Scientist: The target is a DUF3830 family protein from Alphaproteobacteria, with this sequence: MSEQGPDFLRVGLRRRGVSVRLKLRWDRSPRTCAAVCRRLPVEDQIWHAKYASNEVYALLPAWEADPPLEWACAYPGPGDLMYIPHPPGLLAKDEGARLVDLAYFYERGNNLYGPFGPAIGSIFATMTSVEDVEAMAEACHDVWFNGLKDERLFIEPE

The starting antibody Fv, numbered sequentially along each of its heavy (HC) and light (LC) chains, is: VH: EVKLVESGGGLVQPGGSLRLSCATSGFTFSGDHMAWVRQPPGKALEWLAFILSQFQFLTTDYSASVKGRFTISRDNSQSILYLQMNTLRAEDSATYYCARSNHDDWGMDYWGQGTLVTVSA VL: QVLMTQTPLSLPVSLGDQASISCRSSQSFQRPRRPMLIEWYLQKPGQSPKLLIYKAIKQESGVPDRFSGSGSGTDFTLKISRVEAEDLGVYYCFQDEFGHHTFGGGTKLEIK

Backbone model:
Amino acid sequence: MSEQGPDFLRVGLRRRGVSVRLKLRWDRSPRTCAAVCRRLPVEDQIWHAKYASNEVYALLPAWEADPPLEWACAYPGPGDLMYIPHPPGLLAKDEGARLVDLAYFYERGNNLYGPFGPAIGSIFATMTSVEDVEAMAEACHDVWFNGLKDERLFIEPE
Amino acid sequence: EVKLVESGGGLVQPGGSLRLSCATSGFTFSGDHMAWVRQPPGKALEWLAFILSQFQFLTTDYSASVKGRFTISRDNSQSILYLQMNTLRAEDSATYYCARSNHDDWGMDYWGQGTLVTVSA
Amino acid sequence: QVLMTQTPLSLPVSLGDQASISCRSSQSFQRPRRPMLIEWYLQKPGQSPKLLIYKAIKQESGVPDRFSGSGSGTDFTLKISRVEAEDLGVYYCFQDEFGHHTFGGGTKLEIK
């Protein structure tokens, strides 16, 4: 019996009722997968990137030390789920609030950008179905075009 | 009600410095983006800088005309936006507006009344 | 740097006319699944600018239905179906997509 965890995640938009099944990449990002699986499930305020990325994300208070960079990338593609650590002091109050950014990318043309310039993160889950990714992309585009509207991003083991 | 009030404008000599403030109320300041825009007398609007919300990592950017001389910053605890203007030139003479950009829609939907800066020897 | 070229510079009208103001970008806004970040503002004499249209086509809250935005690629248009006296002033387009954001030069809507 494997101790690593589930083979799949589900990522979705709670209010819009759309989700996608992603494969956890234990083969490429084992420590990141393990760290994320210890925090799941996630359901939190959704955010959408303004510039340069077709990305929806949740910002979480860190729950353990960041894993090392694994399968690192600054140019994620459709259906990628990425772990992006952020240093303390990004929020107005610096009360030990080191953040973890769990980001889903729904389209091509991403170029990660953070408060200190170009950013890089660990891809730890990838698409299983083009149709599901395209349906999720339509819903994420609606988040961008029509606003957040009380939408919540969820990530759960499957 | 959303309200933005600029202050700190005035007469300054070339090479001098000014710090503009924008006091805000009626919205969750830390969750929205802010910008500075200026308008020289009788001329077009000119975007100067933005600073994004804390949920967009306080990202800043500047127009080429002010980059390296002006600094945008925010105090989310006091709900105040700032523009530090250094090495002022005659062409910086303008009315300076602060504006809010809503995090959902991203347009500059609320503007202050403006504060006048005059750079003259 | 993206240039936003507005035409005309001055647009004389009679009340009740249709009005059309053009804004041309030096770079194309065509990207898959990304709204075009083009905005239109009205500045009345002695007042701060007011947002009319955002994301190229969306009306800001409280803006009359007679205002509409359209366009794609490099060409964007603000239309006023029936000009009223409160519509007079200077109109600016604004791009919020590429690097350093830029206003157009302005179009003055005025009575003939």

Colleague: Every structure and binding effect here is computed rather than measured.

Scientist: Does HC Phe55→Tyr/LC Arg33→Gly hurt binding?

Colleague: No, predicted binding is essentially unchanged, so the starting design remains the current lead. HC Tyr55 keeps the contact with target Trp47 and the backbone hydrogen bond to Tyr57, and also reaches Leu59. LC Gly33 gives up a salt bridge to target Glu138 and only grazes His141.

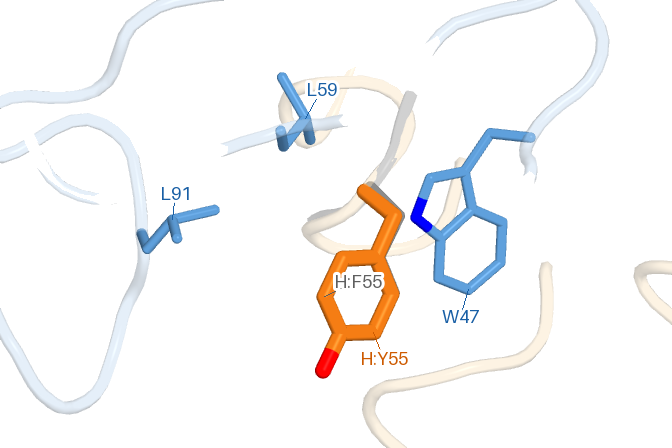
HC Phe55→Tyr, with the old side chain gray, the new one orange, and target Trp47, Leu59 and Leu91 blue. Here and below, any dashes link polar atoms that lie close in one sampled model; the text counts only contacts that most of the models share.

Scientist: Should LC Ile57→Val/LC Asp96→Thr be avoided?

Colleague: Not necessarily; it's predicted to be neutral, and isn't kept. The shorter valine nearly loses target Phe145, while threonine drops a salt bridge to target Lys50 and a hydrogen bond to Tyr51. The contacts don't explain why this costs so little.

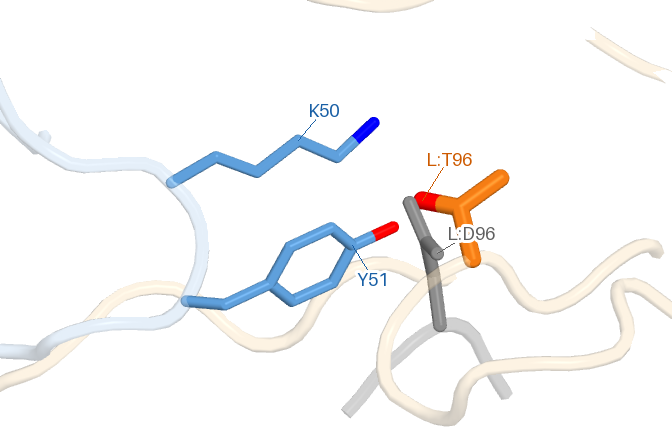
LC Asp96→Thr beside target Lys50 and Tyr51.

Scientist: How does HC Phe57→Gly/HC Trp106→Phe compare with the current lead?

Colleague: It's predicted to underperform. In the lead, HC Phe57 lies against target Leu59, His86 and Pro115, and HC Trp106 against target Ala49, Lys50 and Trp144. Shrinking both may sacrifice packing, but the mutant can't be reliably placed on the target.

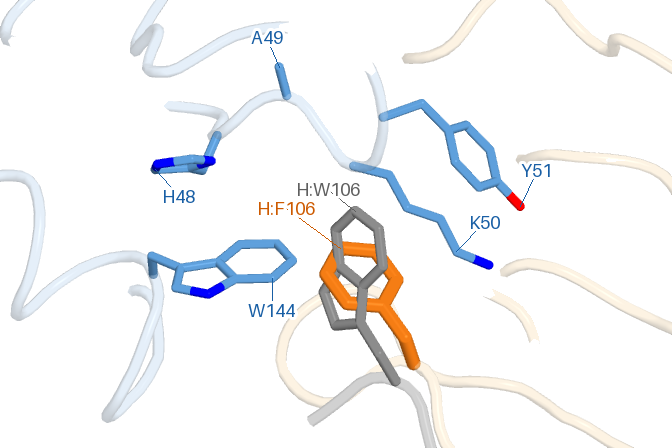
HC Trp106→Phe near target Ala49, Lys50 and Trp144.

Scientist: Does HC Phe57→Leu/LC Arg34→Lys hurt binding?

Colleague: No, it's predicted to help, and becomes the current lead. HC Leu57 keeps target His86 and trades Leu59 and Pro115 for Leu90. LC Lys34 rests on target Trp144, as arginine did. Leucine may fit that largely nonpolar patch better, though either mutation could be responsible.

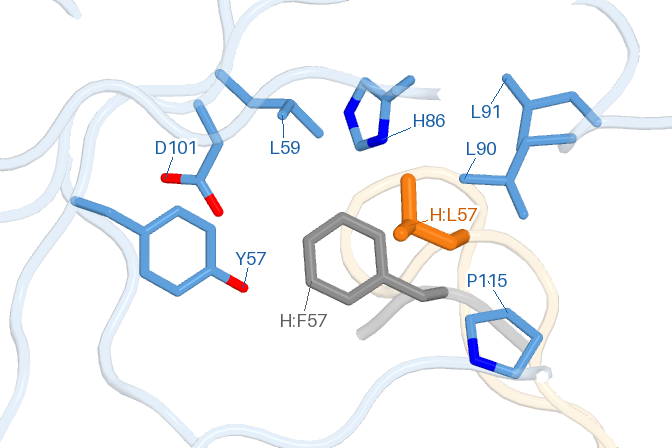
HC Phe57→Leu among target Leu59, His86, Leu90 and Pro115.

Scientist: Should HC Gln56→Leu/HC Asp104→Tyr be avoided?

Colleague: Yes, predicted binding drops sharply. HC Gln56 hydrogen-bonds to target Tyr57, and HC Asp104 to the backbone of target Leu148 and Lys149. Leucine's side chain can't hydrogen-bond and tyrosine may be too bulky, but there is no trustworthy mutant structure to confirm either explanation.

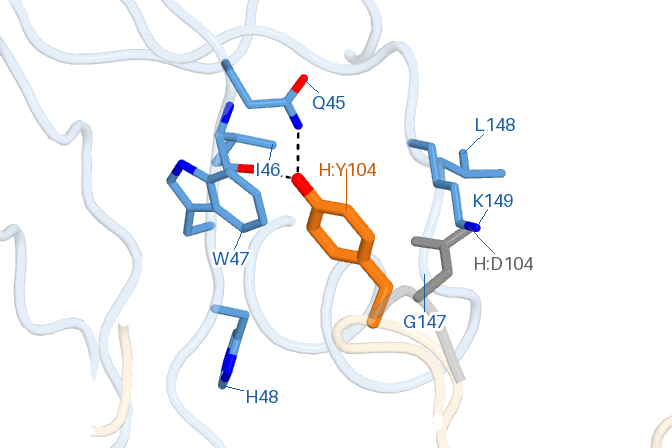
HC Asp104→Tyr near target Gly147, Leu148 and Lys149.

Scientist: How does LC Lys34→Arg/LC Phe98→Lys fare against the current lead?

Colleague: It's expected to outperform it, and both mutations carry forward. The restored arginine keeps target Trp144 and now hydrogen-bonds to Asn54 and the Ser53 backbone. LC Lys98 lies against target Tyr51 and Tyr113, whereas phenylalanine had no lasting contact. The starting design's LC Arg34 lacked those bonds, which suggests CDR-L1 has settled differently.

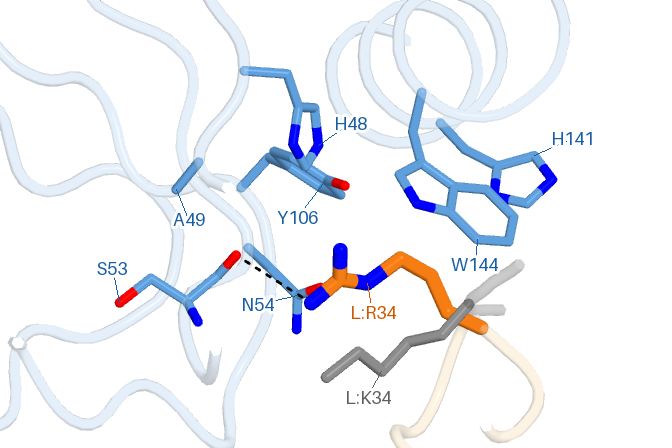
LC Lys34→Arg with target Ser53, Asn54 and Trp144.

Scientist: Does HC Trp106→Asp/LC Arg33→Asn hurt binding?

Colleague: Yes, it hurts predicted binding. Aspartate loses tryptophan's packing against target Ala49, Lys50 and Trp144. Asparagine keeps a backbone hydrogen bond to target His141 but loses the salt bridges arginine now makes with Glu107 and Glu134. Either loss could matter, although the first mutant tolerates removing that arginine when it has different partners.

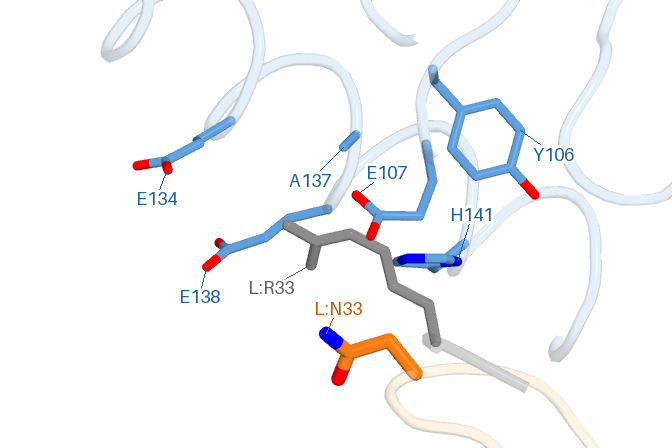
LC Arg33→Asn near target Glu107, Glu134 and His141.

Scientist: Should HC Leu52→Tyr/HC Leu58→Phe be avoided?

Colleague: Yes, modelled binding drops. HC Tyr52 adds a hydrogen bond to target Tyr51, and HC residue 58 moves from target Leu91 to Glu95. Meanwhile, HC Phe55 and HC Gln56 each lose a hydrogen bond, so the larger rings may displace CDR-H2.

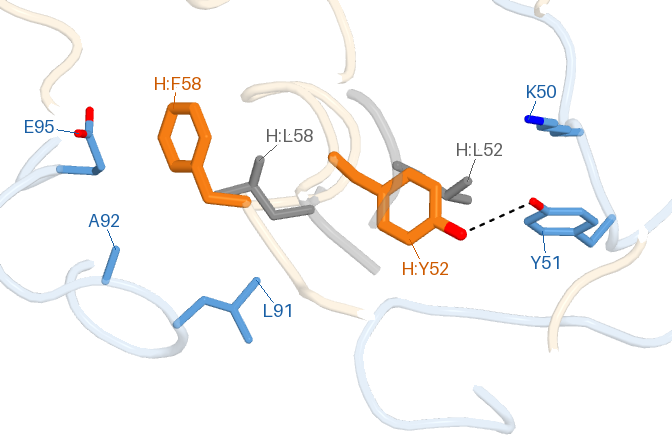
HC Leu52→Tyr/HC Leu58→Phe with target Tyr51, Leu91 and Glu95.

Scientist: How does HC Thr59→Leu/LC Asp96→Ser compare?

Colleague: It's predicted to fall short of the current lead. Leucine keeps target Tyr113 and adds Gly114, but serine loses the salt bridge to target Lys50, and LC Lys98 leaves target Tyr51 and Tyr113. The second mutant tolerates losing that bridge, so it may not be the whole explanation.

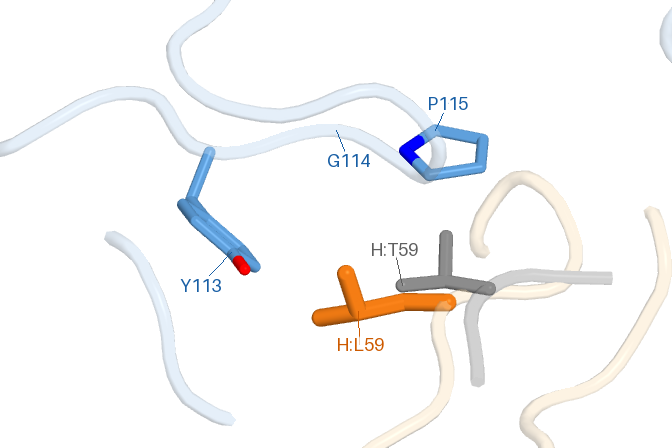
HC Thr59→Leu beside target Tyr113, Gly114 and Pro115.

Scientist: Does LC Lys55→Arg hurt binding?

Colleague: Yes, the predicted loss is large. Arginine keeps lysine's packing and hydrogen bond at target Trp144 and adds Phe145. However, LC Arg33 loses target Glu134 and Ala137, and LC Lys58 loses its bond to the target's Phe145 backbone. In this setting, the larger charged group may unsettle its neighbours.

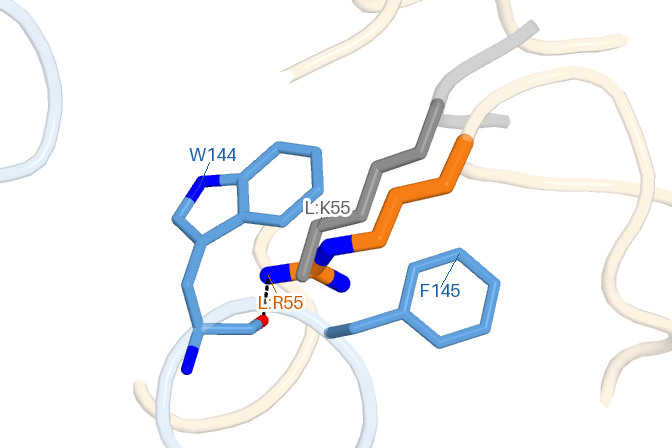
LC Lys55→Arg beside target Trp144 and Phe145.

Scientist: Should HC Trp106→Phe alone be avoided?

Colleague: Not necessarily; it's computed to be neutral, and the lead stays. Phenylalanine loses target Ala49 but still covers Lys50 and Trp144, so a smaller ring seems sufficient. That casts suspicion on HC Phe57→Gly in the earlier pair, although the background differs.

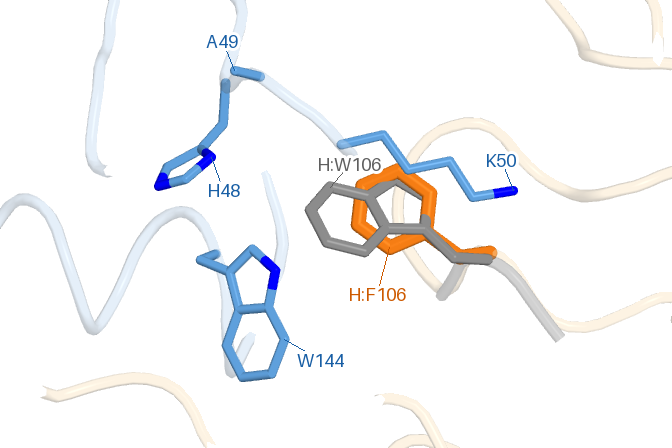
HC Trp106→Phe with target His48, Ala49, Lys50 and Trp144.

Scientist: How does HC Phe55→Pro measure up to the current lead?

Colleague: It's expected to underperform. Proline retains target Trp47 and the backbone bond to Tyr57 but loses Leu59, while LC His101 stops packing against target Tyr51. Since tyrosine is tolerated at HC position 55, an aromatic ring probably covers this surface better than a small, rigid proline.

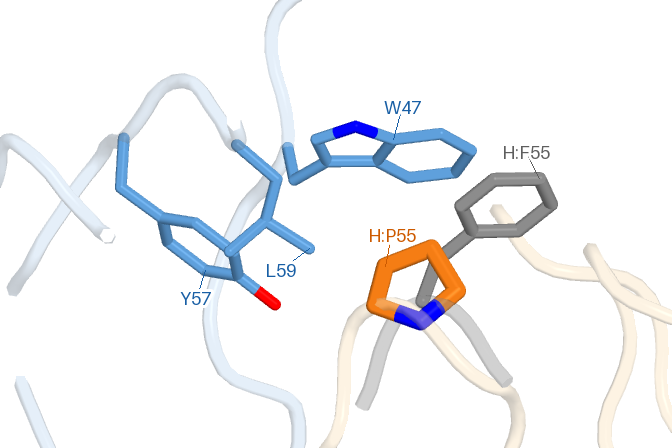
HC Phe55→Pro near target Trp47, Tyr57 and Leu59.

Scientist: Does LC Leu37→Thr hurt binding?

Colleague: No, it helps in the prediction, and this mutant becomes the current lead. Leucine presses against target Trp144, whereas threonine only brushes it, and HC Leu52 gains target Lys50. A smaller, polar residue may let the surrounding interface settle better.

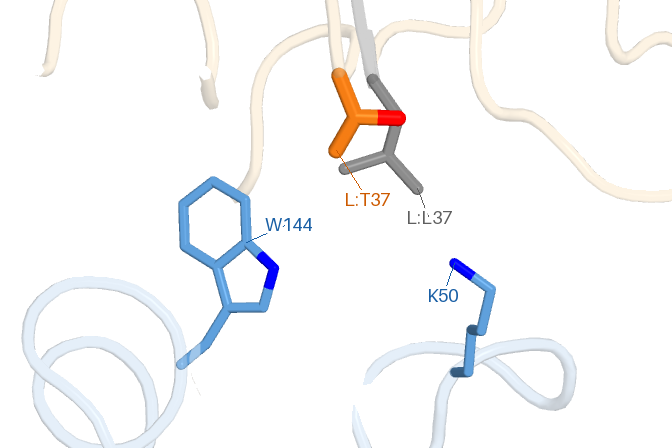
LC Leu37→Thr near target Lys50 and Trp144.

Scientist: Should HC Leu52→Ile/LC Thr37→Val be avoided?

Colleague: Yes, predicted binding falls steeply. Isoleucine keeps target Lys50 but loses Tyr51, and valine restores nonpolar packing against target Trp144. HC Leu57 also loses target Leu59 and Leu90, and HC Thr59 loses target Tyr113. Isoleucine's branching may shift CDR-H2, or threonine's hydroxyl may be missed.

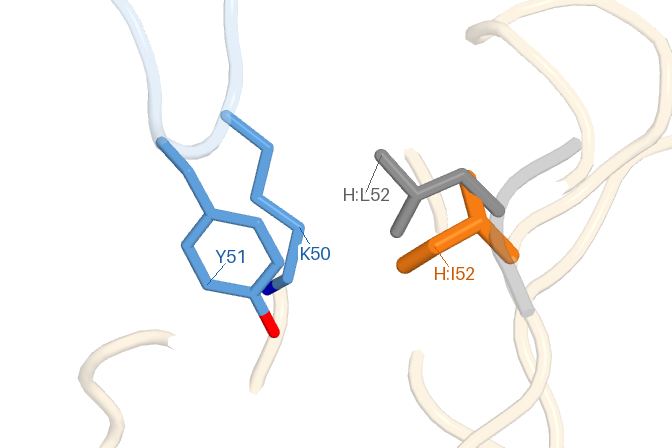
HC Leu52→Ile beside target Lys50 and Tyr51.

Scientist: How does HC Leu57→Gly/LC Lys98→Leu compare with the current lead?

Colleague: It's predicted to underperform by a wide margin. Glycine vacates the patch formed by target Leu59, His86, Leu90 and Pro115. LC Leu98 loses target Tyr113 and scarcely reaches Tyr51. Stripping packing from two places at once probably accounts for the drop.

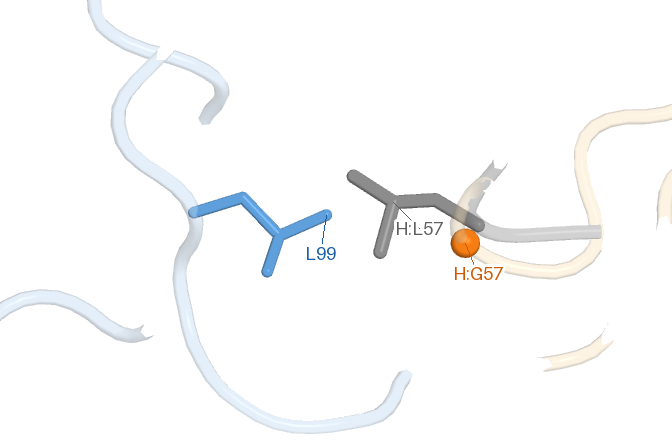
HC Leu57→Gly near target Leu99, with the old binder overlaid on the new pose.

Scientist: Does HC Trp106→Phe/LC Lys55→Arg hurt binding?

Colleague: No, it's predicted to help, and becomes the current lead. HC residue 106 leaves target Ala49, Lys50 and Trp144 for Phe145, Asn146 and Gly147. LC Arg55 keeps target Trp144 and adds Phe145, while HC Phe50 picks up target Lys50. Separately, before LC Leu37→Thr, the phenylalanine is neutral and the arginine very harmful. The ring's relocation may accommodate arginine, and LC Thr37 may contribute too.

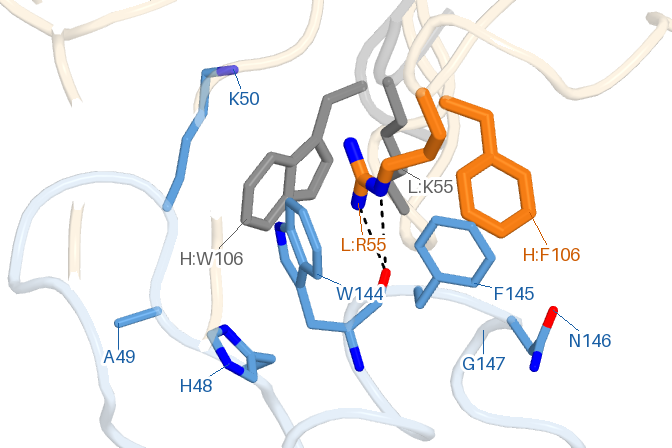
HC Trp106→Phe/LC Lys55→Arg with target Lys50, Trp144, Phe145, Asn146 and Gly147.

Scientist: Which design is best overall?

Colleague: That last mutant, which has a confidently modelled interface and is predicted to bind far better than the start. It carries HC Phe57→Leu/HC Trp106→Phe/LC Leu37→Thr/LC Lys55→Arg/LC Phe98→Lys.

Its sequence is: VH: EVKLVESGGGLVQPGGSLRLSCATSGFTFSGDHMAWVRQPPGKALEWLAFILSQFQLLTTDYSASVKGRFTISRDNSQSILYLQMNTLRAEDSATYYCARSNHDDFGMDYWGQGTLVTVSA VL: QVLMTQTPLSLPVSLGDQASISCRSSQSFQRPRRPMTIEWYLQKPGQSPKLLIYRAIKQESGVPDRFSGSGSGTDFTLKISRVEAEDLGVYYCFQDEKGHHTFGGGTKLEIK

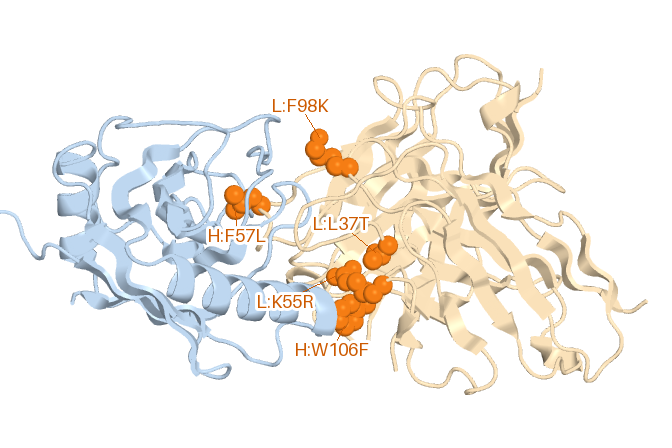
The whole final complex, with the target pale blue, the binder pale orange, and side chains that differ from the start as orange spheres.

Scientist: What does this target want from a binder?

Colleague: In CDR-H2, the predictions favor an aromatic at HC 55 against target Trp47, a hydrogen-bonding glutamine at HC 56 for target Tyr57, and leucine at HC 57 on the patch around target His86 and Leu90. Target Lys50 and Tyr51 are held by HC Leu52, LC Asp96, LC Lys98 and LC His101.

They also favor arginines at LC 33, pairing with target Glu107 and Glu134, and LC 34, bonding to target Ser53 and Asn54. Around target Trp144 and Phe145, the preferred combination is a small polar threonine at LC 37, arginine at LC 55 and phenylalanine at HC 106.

They disfavor proline at HC 55, and LC Arg55 without those partners. On evidence from paired mutations only, they also discourage glycine at HC 57, aspartate at HC 106, larger rings at HC 52 and 58, HC Ile52 with LC Val37, HC Leu59 with LC Ser96, and giving up the hydrogen bonds of HC Gln56 and HC Asp104.